# A nanobody against a tetratricopeptide repeat protein 12-like target

The target was tetratricopeptide repeat protein 12-like isoform X1 from Laurasiatheria, possibly a single domain of it. All structures and binding outcomes here were computed, and none came from an assay.

Target: MLIVFCPPEFGILMKLLSSEDEIVVGNAALCLGNCVEVPYAALPLLKTEIVQVLLRHTGGDAQKTAVQLNAGIALAKLCTAEPRFAAQLQELHGLEILSSTMKHIVD

Starting nanobody: QVQLQESGGGLVQPGGSLRLSCAASGDISSIASVGWYRQSPGKQRELVATIFRSGSTIHVYSVKGRFTISRENAKNAWYLQMNSLKPEDTGVYYCHARLSGAGESWGQGTQVTVSS

This is the structural model for those sequences.
Amino acid sequence: MLIVFCPPEFGILMKLLSSEDEIVVGNAALCLGNCVEVPYAALPLLKTEIVQVLLRHTGGDAQKTAVQLNAGIALAKLCTAEPRFAAQLQELHGLEILSSTMKHIVD
Amino acid sequence: QVQLQESGGGLVQPGGSLRLSCAASGDISSIASVGWYRQSPGKQRELVATIFRSGSTIHVYSVKGRFTISRENAKNAWYLQMNSLKPEDTGVYYCHARLSGAGESWGQGTQVTVSS
């Protein structure tokens, strides 16, 4: 019944964020960041691991800075669009982690 | 509430390996995540790696491919496997636990020295 309200493109984007191809991951993070600006579009993601997945891509395991930036931007947009994503990030201690992993991008 | 004890540090030649251990006691169920930090001479303490309750991990760029954080649930222990060690990895390594709510706990640190 609720399948009609679960957009298939978010399921596809979540799968692409798990890709080993970092170009695919970077484009998926960028696309997600654009999509979540639509009102209420991000709510189905509350039931997913999207915050933890994006946080991981901001870390040093990413090979390209563009992937780290796109993931960080997507996280910021999620937290702005829905405070429950910010609560999830806080529970993961994500601001401390982001401070540590993303300060090297500026260099 | 939670006490952490590191072990496994020591003197090693460049290219060598060490495994650090962090044993936790007390209110283990309150631990939300564990991280390893290091403090090199003359520098501020910095994050090295984190493992979440889910088992997902994050490593900082400077240790990518060389260090691996892990957990052994049966022993309430966390590890940092350090391979291909370099002189710049020299420092005091601290185990750090983030607790549910606002609490945190630090170990006393274990010295790692990488020198020929």

The site consisted of helices and adjoining loops. Target Leu55, Leu92 and Ile97 offered nonpolar surface, Gln52, His93 and Glu96 offered polar groups, and the loop at Gly60 exposed its backbone. The nanobody met them with CDR2, CDR3 and framework residues.

Each design was made from, and compared with, the template, meaning the best design so far. Numbering is sequential along each chain and follows no antibody scheme. Mutated residues always belong to the binder.

## 1. Position 33

With alanine in place of Ser33, the design scored below the template. This CDR1 serine had only grazed target His93, and the variant had no reliable pose. So faint a contact did little to explain the loss.

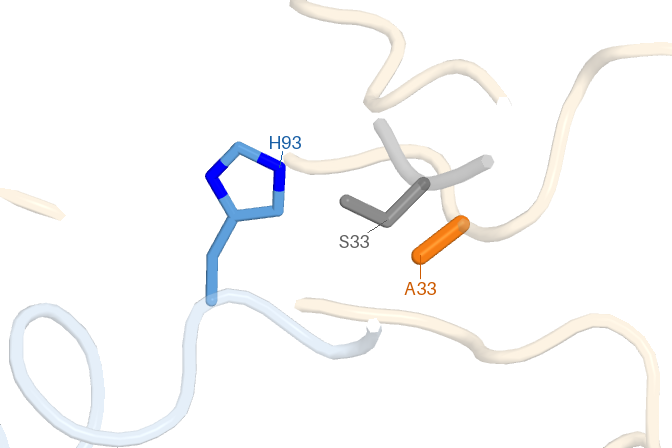
Alanine in place of Ser33 near target His93, with the old side chain gray, the new one orange and the target's residues blue. Only one of the repeated predictions is pictured each time, with dashes for its possible hydrogen bonds; a bond that most other predictions lack is treated as absent in the text.

## 2. Positions 54 and 98

Histidine in place of both Ser54 and Arg98 lowered computed binding. In CDR2, Ser54 had hydrogen-bonded to target Gln52. In CDR3, Arg98 had packed against and hydrogen-bonded to target His93 while forming a salt bridge with Glu96. Histidine, shorter and mostly uncharged, would replace that bridge poorly, but no dependable pose emerged and either mutation could have been responsible.

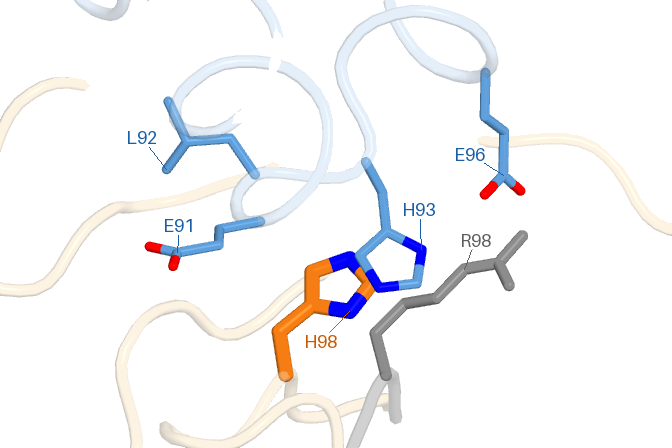
Histidine in place of Arg98, with target Glu91, Leu92, His93 and Glu96.

## 3. Positions 50 and 98

Glycine in place of Thr50, with glutamate in place of Arg98, underperformed in silico. Thr50 of CDR2 had only brushed target Ile97. The pose was uncertain, but a negative charge facing target Glu96 could have turned attraction into repulsion.

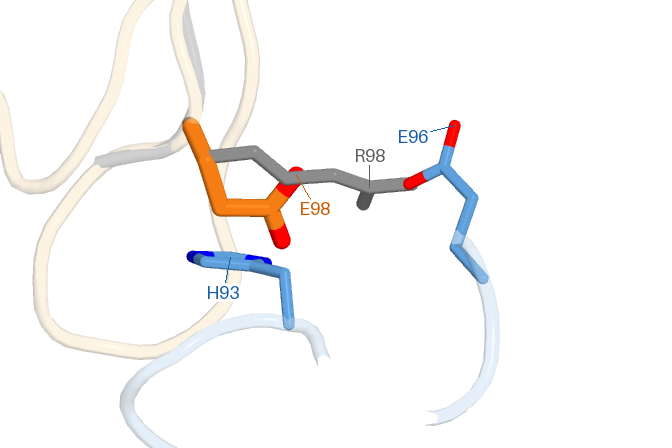
Glutamate in place of Arg98, overlaid on the template's pose near target His93 and Glu96.

## 4. Positions 58 and 98

A design with tyrosine in place of Ile58 and valine in place of Arg98 was predicted to bind worse. Ile58 of CDR2 had rested against target Leu55, Arg56 and Ile97. Valine could not form arginine's salt bridge, though without a trustworthy pose the tyrosine's share remained unknown.

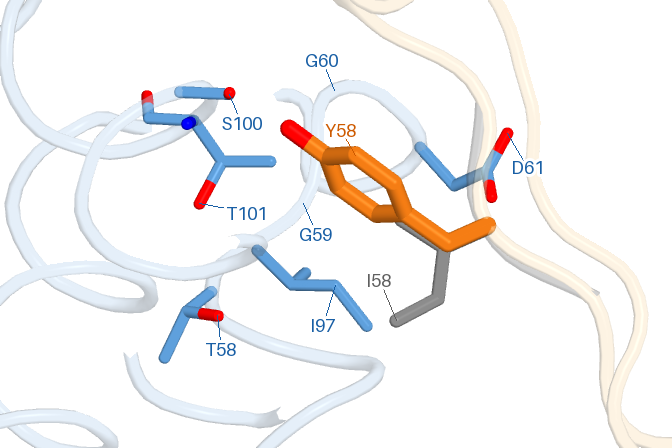
Tyrosine in place of Ile58, overlaid on the template's pose near target Gly60, Ile97 and Ser100.

## 5. Positions 28 and 58

Valine in place of Ile28, with phenylalanine in place of Ile58, outperformed the template in silico and replaced it. Position 28 in CDR1 made no lasting contact before or after. Phe58 kept only the packing against target Ile97, and the pose shifted.

Binder Ala32 now met target Glu91, and binder Ser33 hydrogen-bonded to the target's Glu91 backbone and His93. In exchange, binder Tyr37, Leu47 and His59 lost contacts with target Glu96, Ser100 and Gly60, respectively. The new CDR1 contacts may have outweighed these losses, but neither mutation could be credited alone.

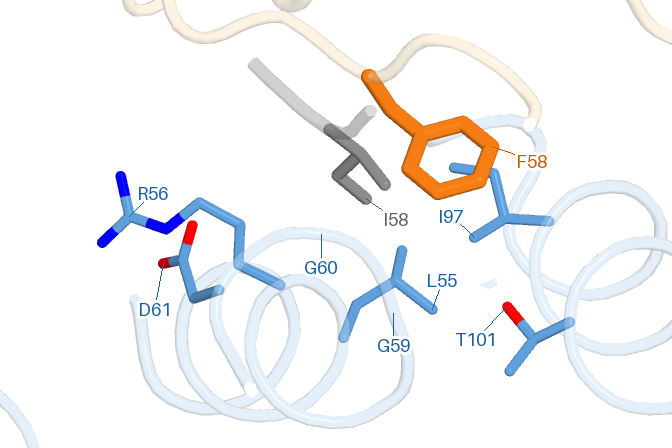
Phenylalanine in place of Ile58, with target Leu55, Arg56 and Ile97.

## 6. Position 58

Computed binding fell sharply with leucine in place of Phe58. The ring had lain against target Ile97, and the variant found no reliable pose. Because leucine is also nonpolar, hydrophobicity alone appeared insufficient here.

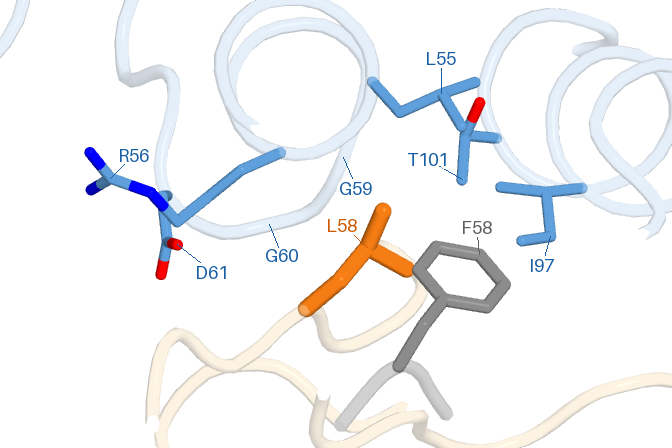
Leucine in place of Phe58, with target Leu55, Arg56 and Ile97.

## 7. Positions 33 and 34

Phenylalanine in place of Ser33, with alanine in place of Val34, scored far below the template. The serine's hydrogen bonds to target Glu91 and His93 were at stake, whereas Val34 had scarcely reached His93. A bulky ring may have crowded this spot, although no convincing pose confirmed it.

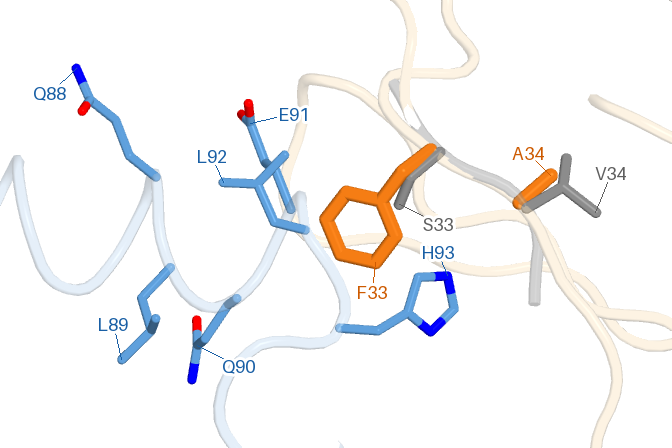
Phenylalanine in place of Ser33 and alanine in place of Val34, overlaid on the template's pose near target Glu91, Leu92 and His93.

## 8. Positions 58 and 101

Proline in place of Phe58 and serine in place of Gly101 left computed binding about level, and the template stayed. Proline still packed against target Ile97, suggesting that an aromatic ring was dispensable. Position 101 in CDR3 lost its backbone hydrogen bond to target Glu91, and binder Ser56 lost its bond to target Gln52. New contacts may have compensated, including a hydrogen bond from binder Thr50 to target His93.

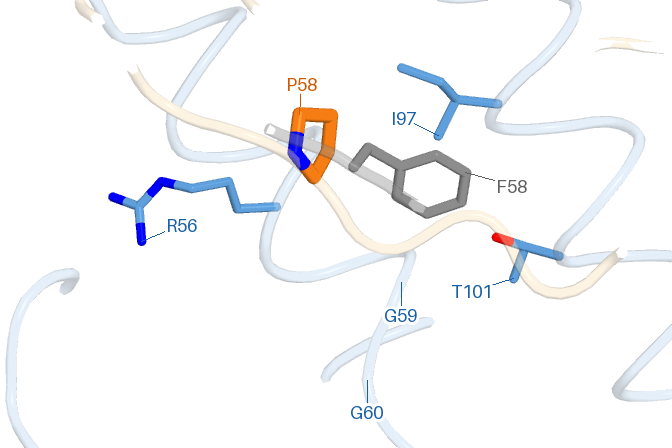
Proline in place of Phe58, with target Arg56, Gly59, Gly60 and Ile97.

## 9. Positions 33 and 100

With aspartate in place of Ser33 and tyrosine in place of Ser100, the design was predicted to bind much worse. Ser33 had bonded to target Glu91 and His93, while the CDR3 serine had only skimmed Glu91. The pose was unresolved, but either a carboxylate or a large ring near that acidic residue could have been unfavorable.

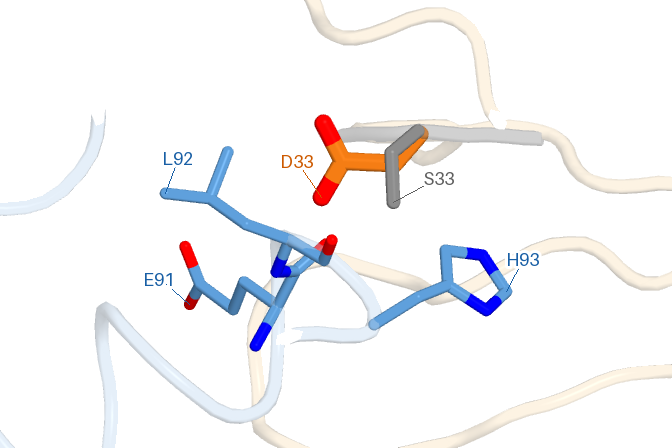
Aspartate in place of Ser33, overlaid on the template's pose near target Glu91, Leu92 and His93.

## 10. Position 52

Proline in place of Phe52 raised computed binding and was carried forward as the template. The CDR2 phenylalanine had touched target Gln52, Leu92 and Ile97, of which proline kept only Leu92. Binder Ser56 lost its hydrogen bond to target Gln52, but binder Ser33 and Thr50 gained packing against target Leu92 and Ile97, respectively. The compact, rigid residue perhaps let its neighbors settle closer.

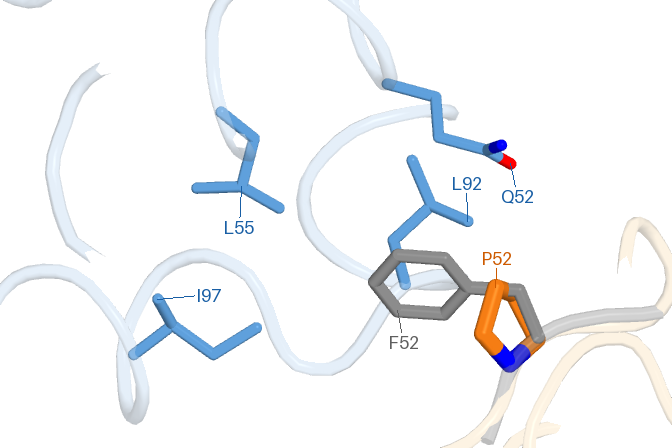
Proline in place of Phe52, with target Gln52, Leu55, Leu92 and Ile97.

## 11. Positions 32 and 98

Histidine in place of Ala32, with asparagine in place of Arg98, underperformed in silico. Histidine packed against target Glu91 as alanine had. Asparagine hydrogen-bonded to the target's Gln90 backbone and His93, but the salt bridge to Glu96 disappeared, as did bonds from binder Ser33 and Gly101 to target Glu91. The neutral replacements apparently did not cover these losses.

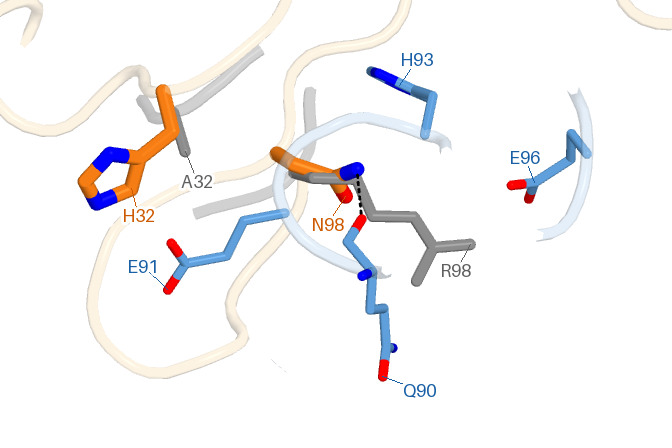
Asparagine in place of Arg98 and histidine in place of Ala32, with target Gln90, Glu91, His93 and Glu96.

## 12. Positions 32 and 98

Computed binding dropped steeply with valine in place of Ala32 and aspartate in place of Arg98. Both old residues had touched target Glu91, and arginine had also paired with target Glu96. No reliable pose formed, plausibly because a carboxylate was introduced near these acidic residues.

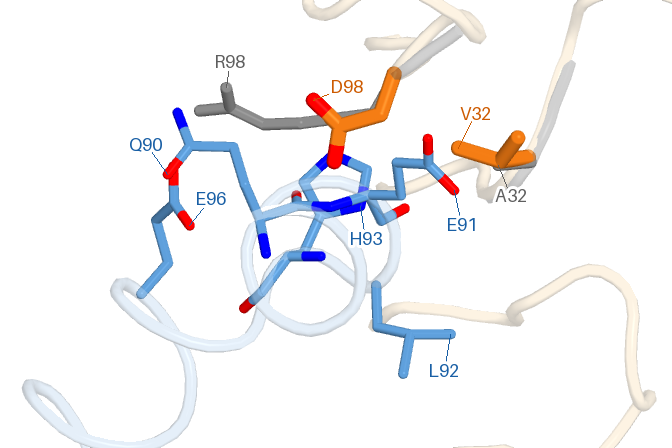
Aspartate in place of Arg98 and valine in place of Ala32, overlaid on the template's pose near target Glu91, His93 and Glu96.

## 13. Position 29

Phenylalanine in place of Ser29 scored about even with the template and was not kept. Neither residue at this CDR1 position held a contact with the target, so the added bulk probably had little to act on.

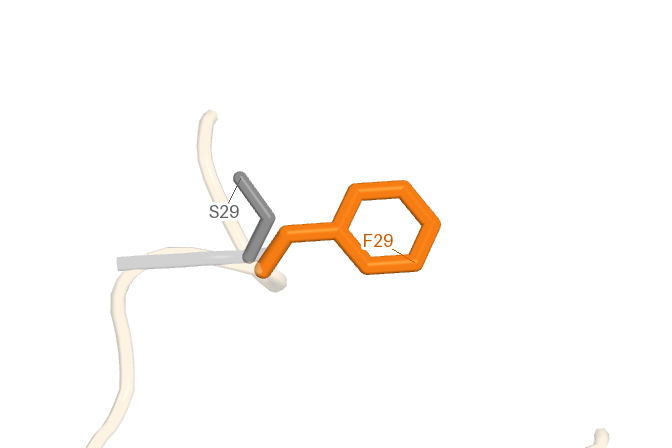
Phenylalanine in place of Ser29, with no target residue close enough to be drawn.

## 14. Positions 35 and 54

Alanine in place of Gly35 and aspartate in place of Ser54 made little difference to computed binding, and neither was retained. Alanine packed against target His93, which glycine had hardly reached. Aspartate traded the hydrogen bond to target Gln52 for packing there and a salt bridge with target Arg56. Other hydrogen bonds appeared, while binder Tyr37 and Leu47 lost some packing. Added polar contacts thus did not guarantee a predicted gain.

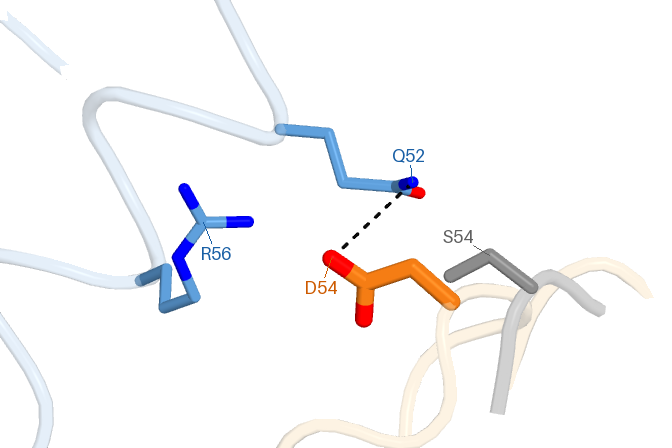
Aspartate in place of Ser54, with target Gln52 and Arg56.

## 15. Position 50

Arginine in place of Thr50 was predicted to bind far worse. Threonine had nestled against target His93 and Ile97, whereas arginine formed a salt bridge with target Glu96 in a different pose. The long, charged side chain probably did not fit the space, and its ion pair did not make up for that.

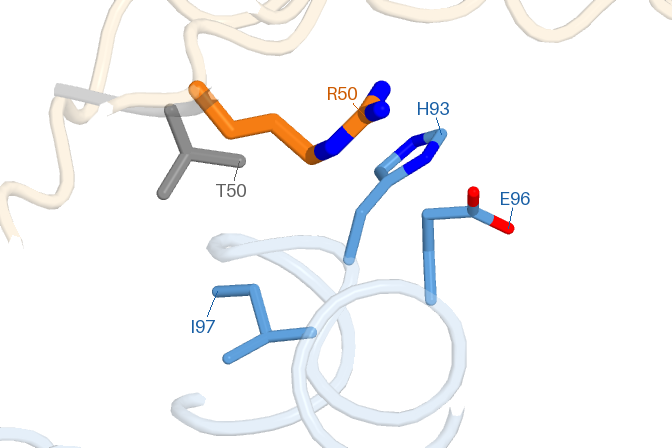
Arginine in place of Thr50, with target His93, Glu96 and Ile97.

## 16. Positions 33 and 96

Glutamine in place of Ser33, with threonine in place of His96, underperformed heavily in silico. Both old residues had hydrogen-bonded to target His93, and the serine had also contacted target Glu91 and Leu92. With no dependable pose, crowding in CDR1 and a lost CDR3 bond both remained possible causes.

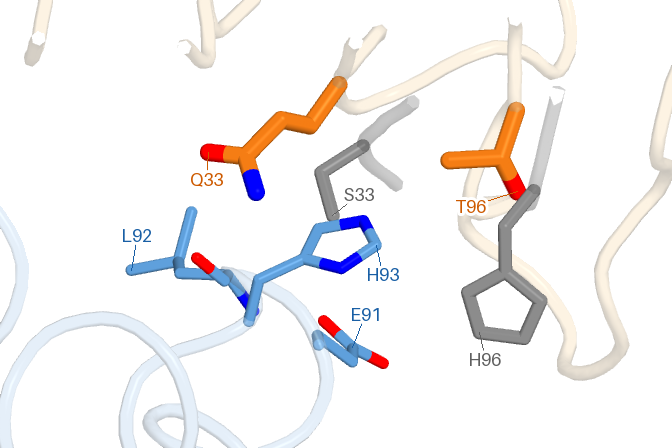
Glutamine in place of Ser33 and threonine in place of His96, with target Glu91, Leu92 and His93.

## 17. Positions 33 and 58

Alanine in place of Ser33, with isoleucine in place of Phe58, scored above the template and succeeded it. Alanine gave up the serine's hydrogen bonds and only grazed the target. Isoleucine left target Gly59, kept Ile97 and recovered Leu55 and Arg56. Binder Tyr37 and Thr50 gained hydrogen bonds to target Glu96 and His93, respectively, and binder Leu47 packed against that histidine, while binder Lys64 lost its bond to target Gly60.

The same alanine had lowered computed binding in the first design, also alongside Ile58. Its effect may therefore have depended on Pro52 or Val28, although it was not tested alone here.

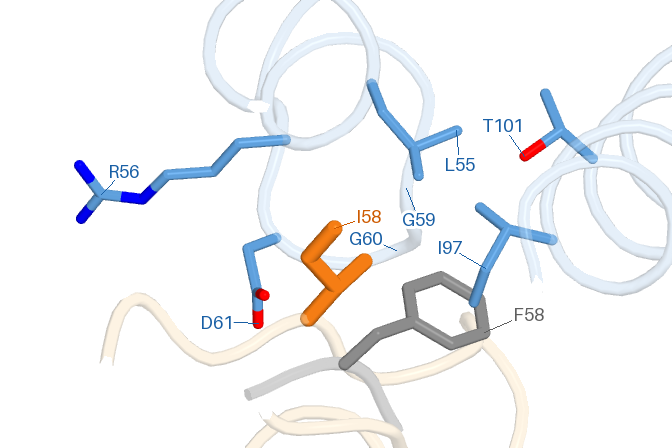
Isoleucine in place of Phe58, with target Leu55, Arg56 and Ile97.

## 18. Positions 35 and 98

Histidine in place of Gly35, with phenylalanine in place of Arg98, sent computed binding far down. Glycine had lain just within reach of target His93, while arginine had engaged target Gln90, Glu91, His93 and Glu96. No credible pose remained, perhaps owing to added bulk, the missing salt bridge, or both.

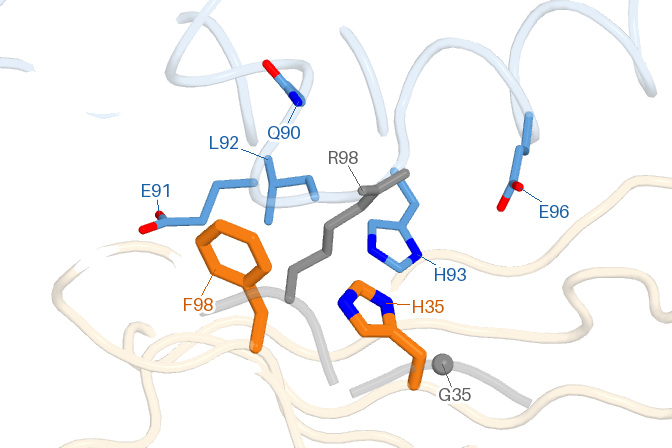
Phenylalanine in place of Arg98 and histidine in place of Gly35, with target Gln90, Glu91, His93 and Glu96.

## The resulting nanobody

Design 17 was the best overall, carrying valine in place of Ile28, alanine in place of Ser33 and proline in place of Phe52. It was predicted to bind far better than the start, with moderate confidence in its interface.

Final nanobody: QVQLQESGGGLVQPGGSLRLSCAASGDVSSIAAVGWYRQSPGKQRELVATIPRSGSTIHVYSVKGRFTISRENAKNAWYLQMNSLKPEDTGVYYCHARLSGAGESWGQGTQVTVSS

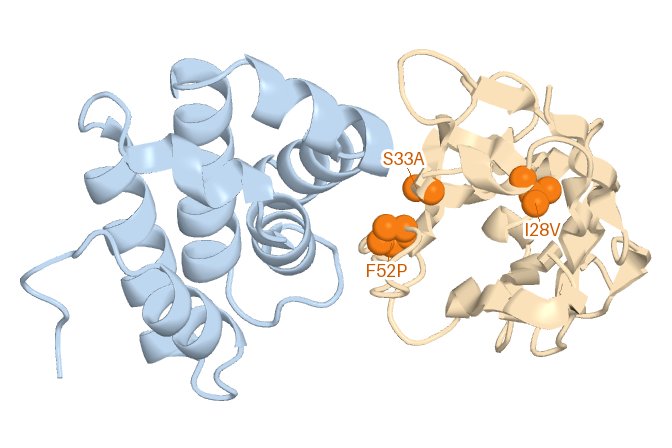
The final complex, with the target pale blue, the binder pale orange and side chains differing from the start as orange spheres.

## What the target wanted

The predictions favored a binder that surrounded target His93 and Glu96 with Tyr37, Leu47, Thr50, His96 and Arg98. A long, positive side chain seemed to suit binder position 98: every design replacing it scored lower, though each carried a second mutation.

At the target's nonpolar patch, they favored compact Pro52 against Leu92 and branched Ile58 against Leu55 and Ile97. Phenylalanine and proline also served at binder position 58 in earlier backgrounds, whereas leucine did not. At the edges, binder Ser54 bonded to target Gln52, and the backbones of binder His59 and Gly101 bonded to target Gly60 and Glu91, respectively.

Small residues were favored at binder positions 33 and 50, with the choice of serine or alanine at 33 depending on context. The predictions argued against arginine at 50 and, from paired mutations only, against bulk or negative charge at 33 and acidic residues at 98.